# Side-chain changes in a minibinder against a Bacteroidia AraC family transcriptional regulator

The starting design is a 93-residue helical minibinder that lies across a set of strands and an adjoining loop of its target, an AraC family transcriptional regulator from Bacteroidia. All structures and binding effects described here are predictions from modelled interfaces, not measurements.

Target sequence: MDQNKIILGKGLLGIHFGMTQSNVEKKLGKADDIGEYALSENERSITLFYHQRGISFTFESVDQYKLSYISVYSNNFQIFQFIRIGLQKSMLLEELELYQLSKPEFENAYSEAFPTHELIYFPGENLHLWLDNYKISEIQFGPFWEDMKTIVWEE

Starting design: MKYTREEADELLKEAGPDVEKLLAMMMAPDASEFEISLRRSGLDADEADVLLAAFGYEVKAAGLDKMSPEEARRFERLYKQLFPVYLRKRAEQ

Predicted complex (target, then binder):
Amino acid sequence: MDQNKIILGKGLLGIHFGMTQSNVEKKLGKADDIGEYALSENERSITLFYHQRGISFTFESVDQYKLSYISVYSNNFQIFQFIRIGLQKSMLLEELELYQLSKPEFENAYSEAFPTHELIYFPGENLHLWLDNYKISEIQFGPFWEDMKTIVWEE
Amino acid sequence: MKYTREEADELLKEAGPDVEKLLAMMMAPDASEFEISLRRSGLDADEADVLLAAFGYEVKAAGLDKMSPEEARRFERLYKQLFPVYLRKRAEQ
Repeated sequence: MDQNKIILGKGLLGIHFGMTQSNVEKKLGKADDIGEYALSENERSITLFYHQRGISFTFESVDQYKLSYISVYSNNFQIFQFIRIGLQKSMLLEELELYQLSKPEFENAYSEAFPTHELIYFPGENLHLWLDNYKISEIQFGPFWEDMKTIVWEE
Repeated sequence: MKYTREEADELLKEAGPDVEKLLAMMMAPDASEFEISLRRSGLDADEADVLLAAFGYEVKAAGLDKMSPEEARRFERLYKQLFPVYLRKRAEQ
């Protein structure tokens, strides 16, 4: 099971979008940390953090607490055996055309606190690649969207 | 540099108590027991923009080099959750 492969639109480690928190915990064990937020009764979220693996899983009330967001923040995981934490921006862009990804959108993600961050967004794959000082620092991905509004859940 | 510190503070007050509460929760010192996911929040683009600016100033004032590595990573995670929300909401306008 430890392929360490990110499958866009689907998941990683045998964990798939649409799974419950219980399903994820059954496969991976107890999370190292749990985050919880509630802006209102209808806008609640729970995030399971597996810091040793460098991943987190988020479940939101608007999605009936189905897994809808995965963040990867270690170099243990990769997309296409190529995109991973630490990859240089220049190398990413040089070979990106070899892969059938949607047209990327480049964002200047300036913040007073985080002035060296950049974001590359692939809307067709619901994929955000964060860069810090010209290297991939985090991979964020979710389920594929239909009609840009509807999540396509796996069975 | 979209807003000065004073402008961000004023806009935050105008945005209202729910947004002010959210900033307070983001800045809370006990990062290991309480994490916030903003990805599917009900914020509109203006609220997210103001929150990003105010959060940026608060984290800068706290000093990433003056806090534990865990707390610094928590603030970075929150920023990386909020910025995509802002972009999505901006595009909807």

Binder helix 5 runs over the strands, with F83 against target E107, A109, L119 and W130, and Y79 beside the loop that includes target S111 and F114. Binder K80 and R90 form salt bridges with target E138 and E107, respectively. Helix 4 meets the loop at target E112 and A113, while helices 2 and 3 reach target Y37. Each round alters the current lead, initially this design, and is compared with it.

## Round 1: M1V/Y79M

M1V/Y79M appears to impair binding severely. In the lead, binder M1 only grazes the target, whereas Y79 hydrogen-bonds to the backbone of target A109 and packs against S111, F114, H117 and W130. Methionine has neither the ring nor the hydroxyl, a plausible cause, but the variant yields no reliable pose in which to check this.

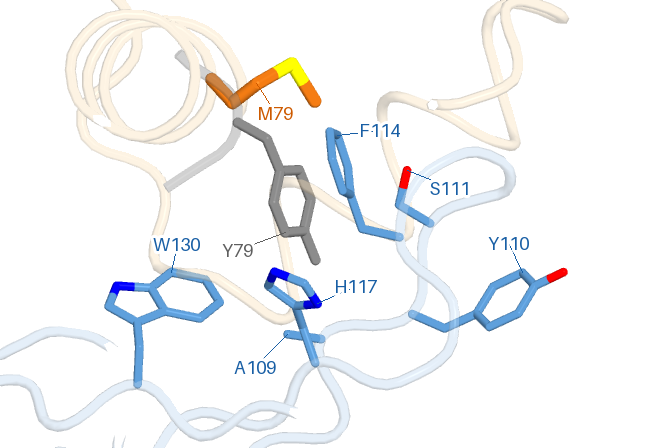
Y79M laid onto the earlier pose near target A109, S111, F114 and H117, with the old side chain gray, the new one orange and target residues blue. The close-ups each come from a single predicted structure, whose polar contacts are dashed; the text goes by what most predictions agree on, which may be fewer bonds.

## Round 2: S41N/P84M

With S41N/P84M introduced, predicted affinity rises sharply. In helix 3, N41 packs against target S40, where serine merely brushed target E43. In helix 5, M84 keeps proline's partners, target H128 and W130. A flexible, nonpolar side chain may fit these rings better, and removing proline may steady the helix, though neither change is tested alone. The binder shifts, gaining a contact from M1 to target Y110 and losing those of helix 2 with target Y37. This variant becomes the current lead.

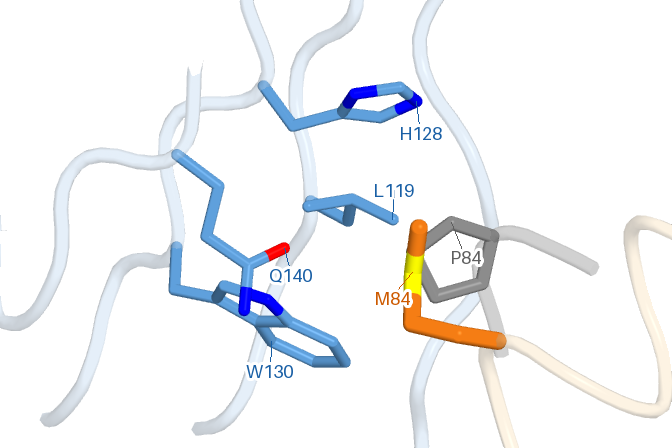
P84M beside target L119, H128, W130 and Q140.

## Round 3: L64V/Y79I/K80R/K89A

The modelled interface of L64V/Y79I/K80R/K89A is likely far worse than that of the current lead. No dependable pose emerges. In the lead, binder L64 and Y79 both touch target F114, K80 pairs with target E138, and K89 hardly participates. Shorter, branched side chains at 64 and 79 may cover the target loop poorly, but the four changes cannot be separated.

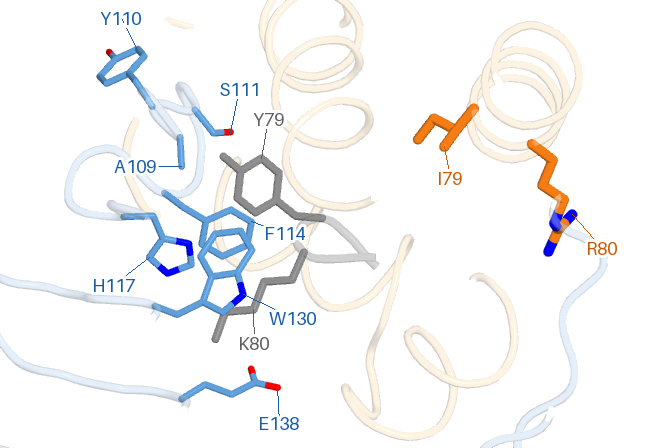
K80R and Y79I laid onto the earlier pose near target F114, H117, W130 and E138.

## Round 4: R39E/F75L/K80E/E92P

R39E/F75L/K80E/E92P appears to have little effect on binding. Binder positions 39 and 92 make no steady contact before or after, and L75 gives up only a faint one with target F114. E80 replaces the salt bridge to target E138 with a like-charge approach, yet still packs on target W130 and hydrogen-bonds to Q140. In the shifted pose, binder E70 and R73 reach target H51, possibly compensating. The lead is retained.

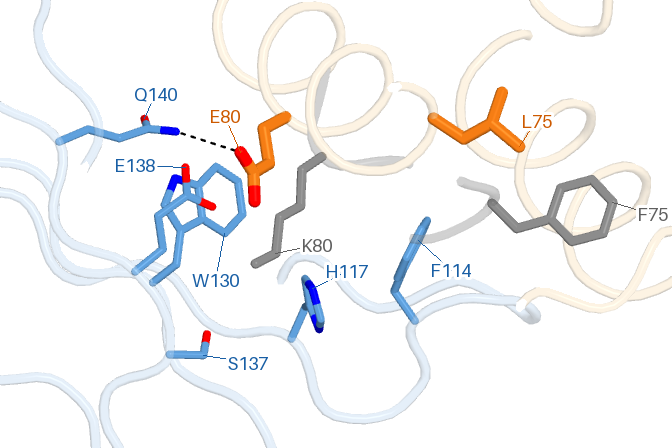
K80E and F75L with target F114, W130, E138 and Q140.

## Round 5: R77Q/Y79V

With R77Q/Y79V introduced, predicted affinity falls steeply. The binder adopts a different pose, in which Q77 keeps target F49 and adds target Y37 and T47. V79, however, makes no steady contact, suggesting that valine is too short to reach the loop as tyrosine does.

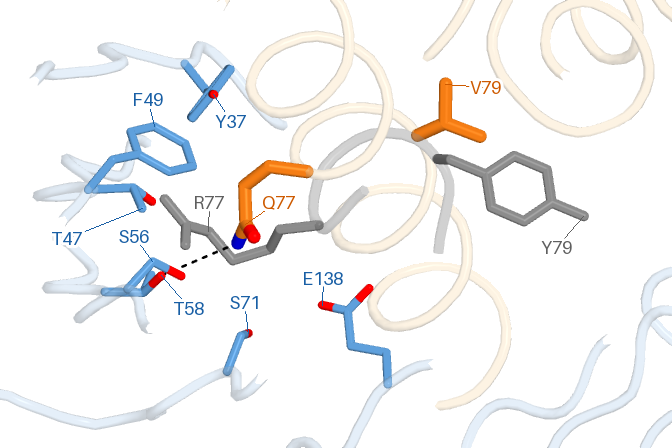
R77Q and Y79V near target Y37, T47 and F49, with the old binder laid onto the new pose.

## Round 6: N41S/G56Y/E76I/F83E

For N41S/G56Y/E76I/F83E, the predicted interface is much poorer than the lead's. The variant cannot be placed with confidence. In the lead, binder N41 touches target S40, G56 makes a backbone hydrogen bond with target A113, and E76 hydrogen-bonds to target H117. F83 rests on target L119 and W130, where glutamate would put a charge on a nonpolar surface next to acidic E107. That is one possible cause among several.

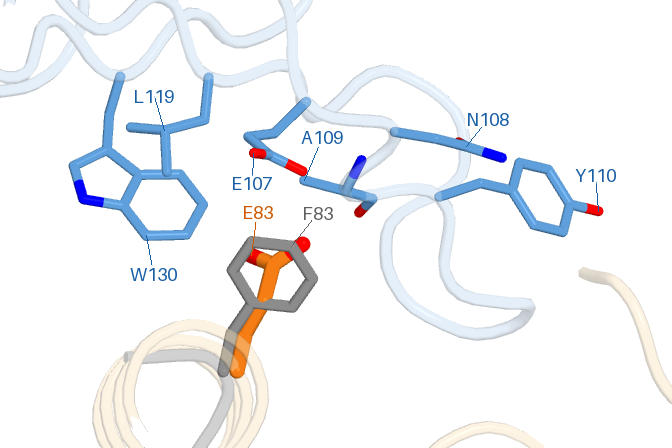
F83E laid onto the earlier pose among target E107, A109, L119 and W130.

## Round 7: I36L/S37V/E76P/F83H

I36L/S37V/E76P/F83H appears to weaken binding greatly. Again there is no trustworthy pose. Binder I36 and S37 lie by target Y37 in the lead. Proline at 76 cannot make glutamate's side-chain hydrogen bond and may distort helix 5, while histidine at 83 keeps a ring but offers target L119 and W130 a smaller, more polar one.

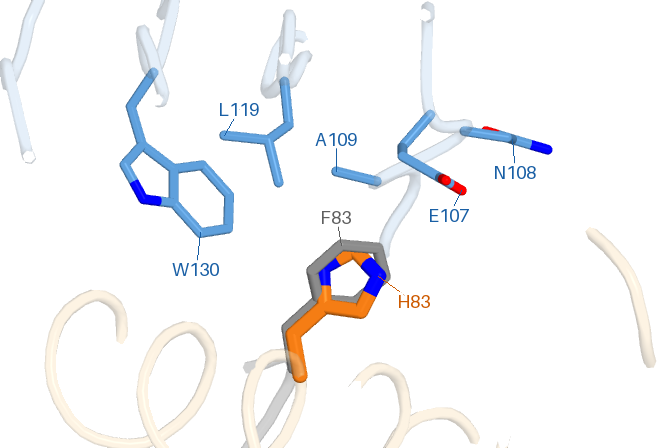
F83H laid onto the earlier pose among target E107, A109, L119 and W130.

## Round 8: I36L/R88Y

With I36L/R88Y introduced, predicted affinity holds about steady. Binder L36 packs against target Y37, which isoleucine scarcely reached, and Y88 trades arginine's salt bridge with target E60 for packing on target W145. Binder Y79 also loses target H117. Gains and losses may cancel, and neither change is kept.

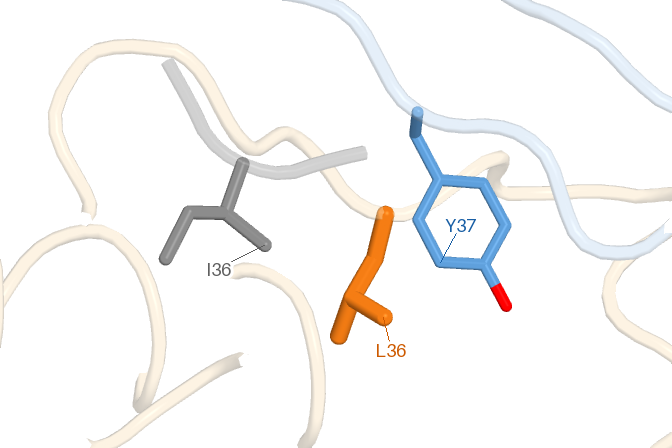
I36L beside target Y37, with the old binder laid onto the new pose.

## Round 9: E76D/Y79F

The modelled interface of E76D/Y79F is likely far better than that of the current lead. The shorter D76 still hydrogen-bonds to target H117, although its like-charge neighbour is now target E138 instead of D132. F79 gives up the hydroxyl's hydrogen bond but packs against target A109, S111, F114 and H117, suggesting that the ring matters more than the hydroxyl. Binder F34 also gains target E36, Y37 and A38. Both changes are carried forward.

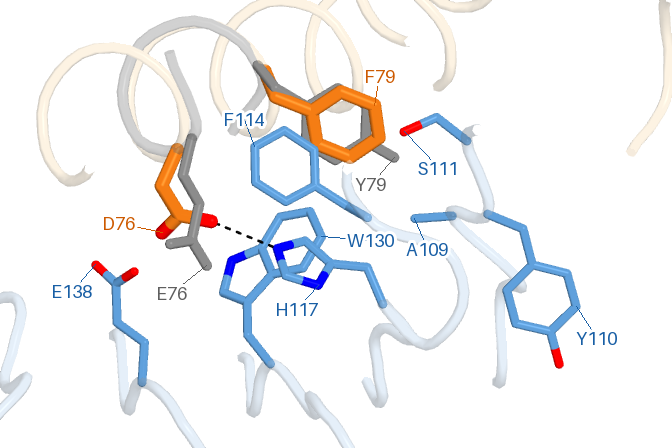
Y79F and E76D with target A109, S111, F114, H117 and E138.

## Round 10: F34K/F83V

F34K/F83V appears to impair binding severely. Binder F34 covered target E36, Y37, A38 and R44, whereas K34 only skims G35 and E36. V83 keeps target W130 but lets go of E107, N108, A109 and L119. The pose shifts and binder M1 loses contacts with the target loop. Thinner packing at either changed site could explain the decline.

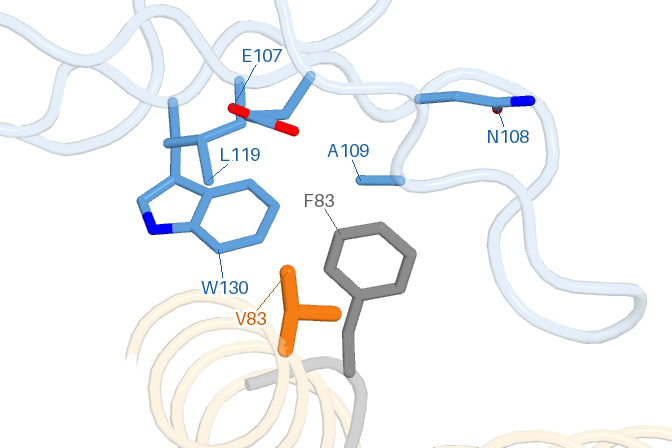
F83V among target E107, N108, A109, L119 and W130.

## Round 11: M1Y/G56F/R77S/F79V

With M1Y/G56F/R77S/F79V introduced, predicted affinity drops sharply. The binder sits differently, and only S77 of the four new residues keeps a steady contact, with target F49. Binder positions 1, 56 and 79 all previously engaged the target loop. Added bulk at 56 may obstruct its close approach, and valine at 79 again fails to reach it.

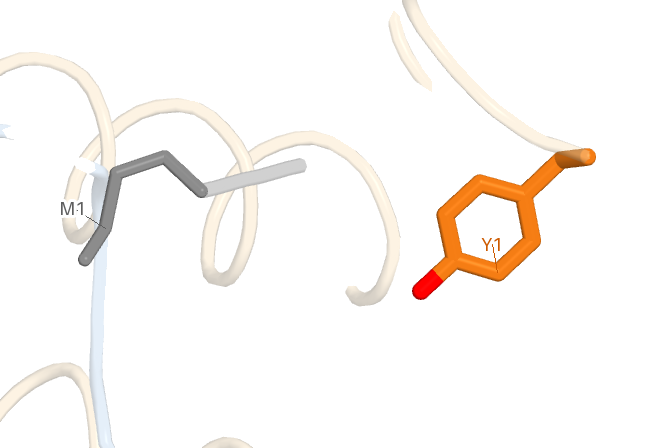
M1Y, with the old binder laid onto the new pose and no target residue near enough to be drawn.

## Round 12: E33D/F34E/L64Y/F79Y

For E33D/F34E/L64Y/F79Y, the predicted interface is better than the lead's. Binder D33 keeps its packing on target Y37 but loses a hydrogen bond to it. E34 forms a salt bridge with target R44 and a backbone hydrogen bond with target E36, despite their like charges. Y64 extends leucine's contact with target F114 to A113. The restored Y79 keeps the ring contacts and hydrogen-bonds to target S111 and the backbone of A109 and Y110. These additions may outweigh the loss of the salt bridge from binder K60 to target E112. All four changes enter the lead.

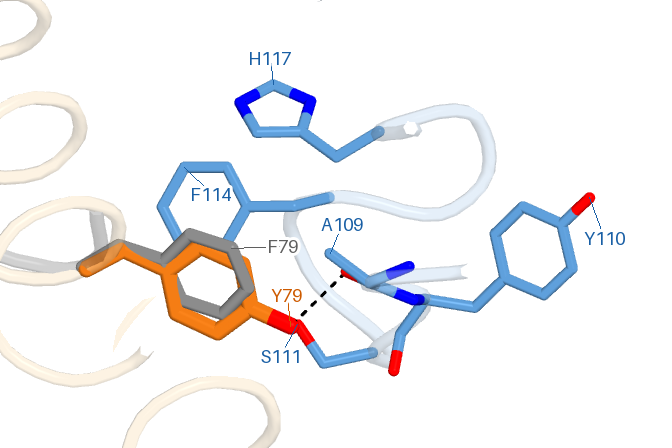
F79Y with target A109, Y110, S111, F114 and H117.

## Round 13: G56Y/Q81Y

G56Y/Q81Y appears to weaken binding greatly. No convincing pose is found. In the lead, binder Q81 is barely in contact with target Y37, while G56 lies backbone to backbone with target A113. As in rounds 6 and 11, a ring at 56 probably crowds the loop, although a contribution from Y81 cannot be excluded.

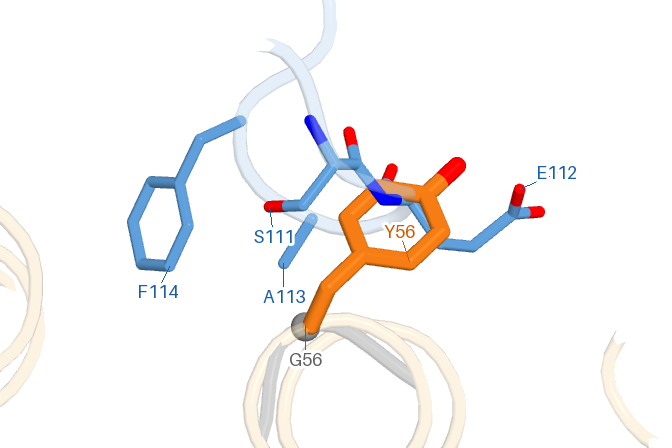
G56Y laid onto the earlier pose beside target S111, E112, A113 and F114.

## Round 14: R77E/K80R

With R77E/K80R introduced, predicted affinity falls. Binder E77 still packs on target F49. R80 preserves lysine's contacts with target W130 and E138 and adds a hydrogen bond to S137, but no longer touches H117. Binder D76 loses its hydrogen bond to that histidine too. The bulkier arginine may disturb this corner, or an added negative charge may suit the acidic target poorly; the contacts do not settle which.

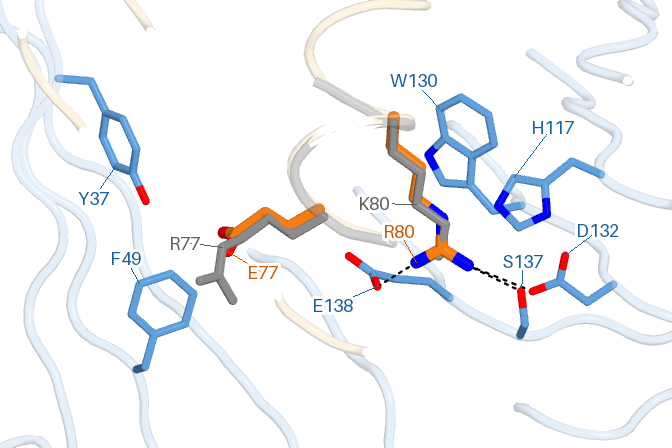
K80R and R77E with target F49, H117, W130, S137 and E138.

## Round 15: N41F/K80S

The modelled interface of N41F/K80S is likely far worse than that of the current lead. Binder N41 packed on target L39, but F41 finds no steady partner. S80 keeps target W130 and hydrogen-bonds with H128 and Q140, while losing H117 and the E138 salt bridge. The pose shifts, and binder E34 loses target E36 and A38. Since glutamate was tolerated at 80 in round 4, the missing salt bridge alone is an unlikely explanation.

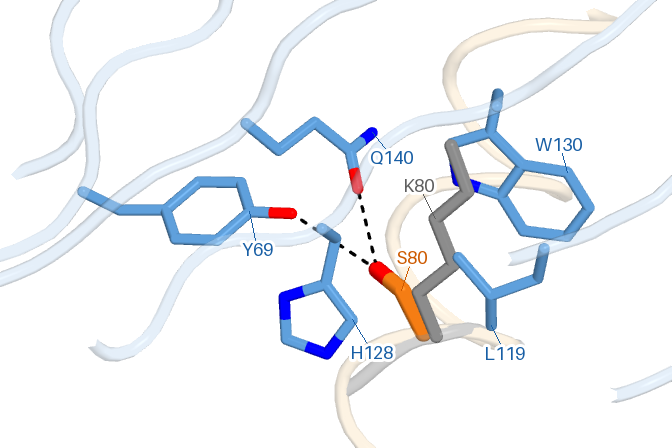
K80S near target H128, W130 and Q140, with the old binder laid onto the new pose.

## Round 16: M1L/F83L

M1L/F83L appears to impair binding severely. Binder M1 packed against target Y110 and S111, whereas L1 only brushes Y110. Like valine before it, L83 retains just target W130, losing E107, A109 and L119. Nonpolar character therefore seems insufficient at 83 without the breadth of the phenyl ring, although the change at position 1 may contribute.

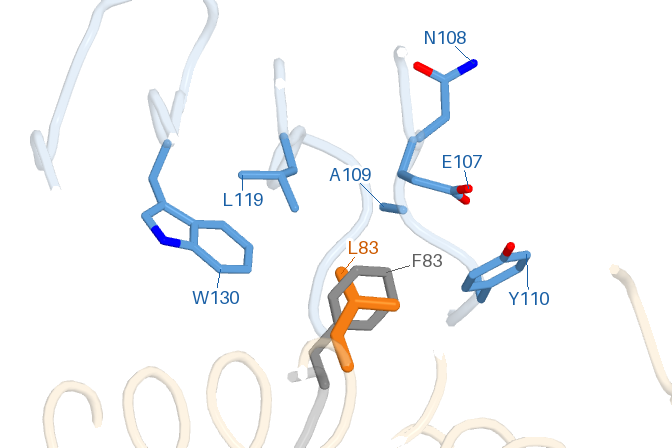
F83L among target E107, A109, L119 and W130.

## Round 17: Y79R/R90V

With Y79R/R90V introduced, predicted affinity falls steeply. Binder R79 reaches target F114 and hydrogen-bonds to H117, but loses tyrosine's contacts with A109, Y110 and S111. V90 cannot replace arginine's salt bridge to target E107. The backbone bond between binder G56 and target A113 also disappears, suggesting a looser hold on the loop. The lead is unchanged.

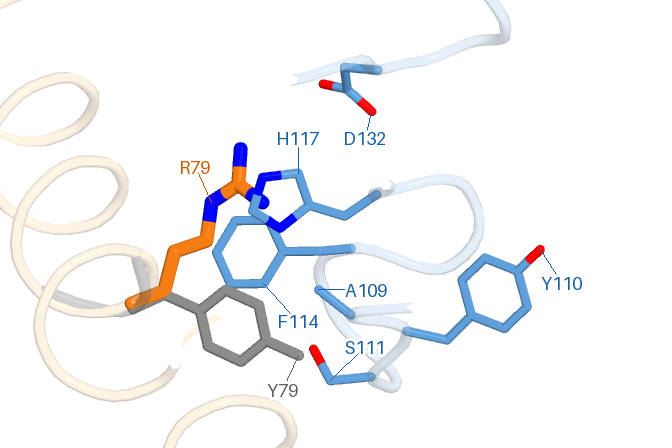
Y79R with target A109, Y110, S111, F114 and H117.

## Final design

The best design is that of round 12, which carries E33D/F34E/S41N/L64Y/E76D/P84M relative to the start, with tyrosine restored at 79. It is predicted to bind far better than the starting design, and its interface is modelled with confidence.

Final sequence: MKYTREEADELLKEAGPDVEKLLAMMMAPDASDEEISLRRNGLDADEADVLLAAFGYEVKAAGYDKMSPEEARRFDRLYKQLFMVYLRKRAEQ

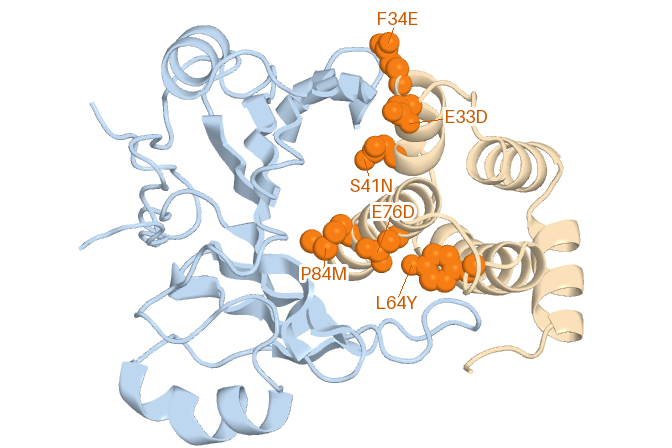
The whole final complex, with the target pale blue, the binder pale orange and side chains that differ from the start as orange spheres.

## What the target wants from a binder

Because every round combines changes, these preferences are inferred from recurring patterns. The predictions chiefly favor two aromatic residues on binder helix 5: phenylalanine at 83, spanning target E107, A109, L119 and W130, and tyrosine or phenylalanine at 79, against target A109, S111, F114 and H117. Glycine at 56 appears to let helix 4 meet the backbone of target A113.

Around this core, the favored designs place methionine at 84 on target H128 and W130, aspartate at 76 by target H117, and tyrosine at 64 on target A113 and F114. They retain binder K80 and R90 opposite target E138 and E107, along with M1 and R77, although position 80 also tolerates glutamate in one shifted pose. On helix 3, they use asparagine at 41 and either phenylalanine or glutamate at 34, beside target R44.

The predictions argue against aliphatic or charged residues at 79, smaller or more polar residues at 83, and bulky rings at 56.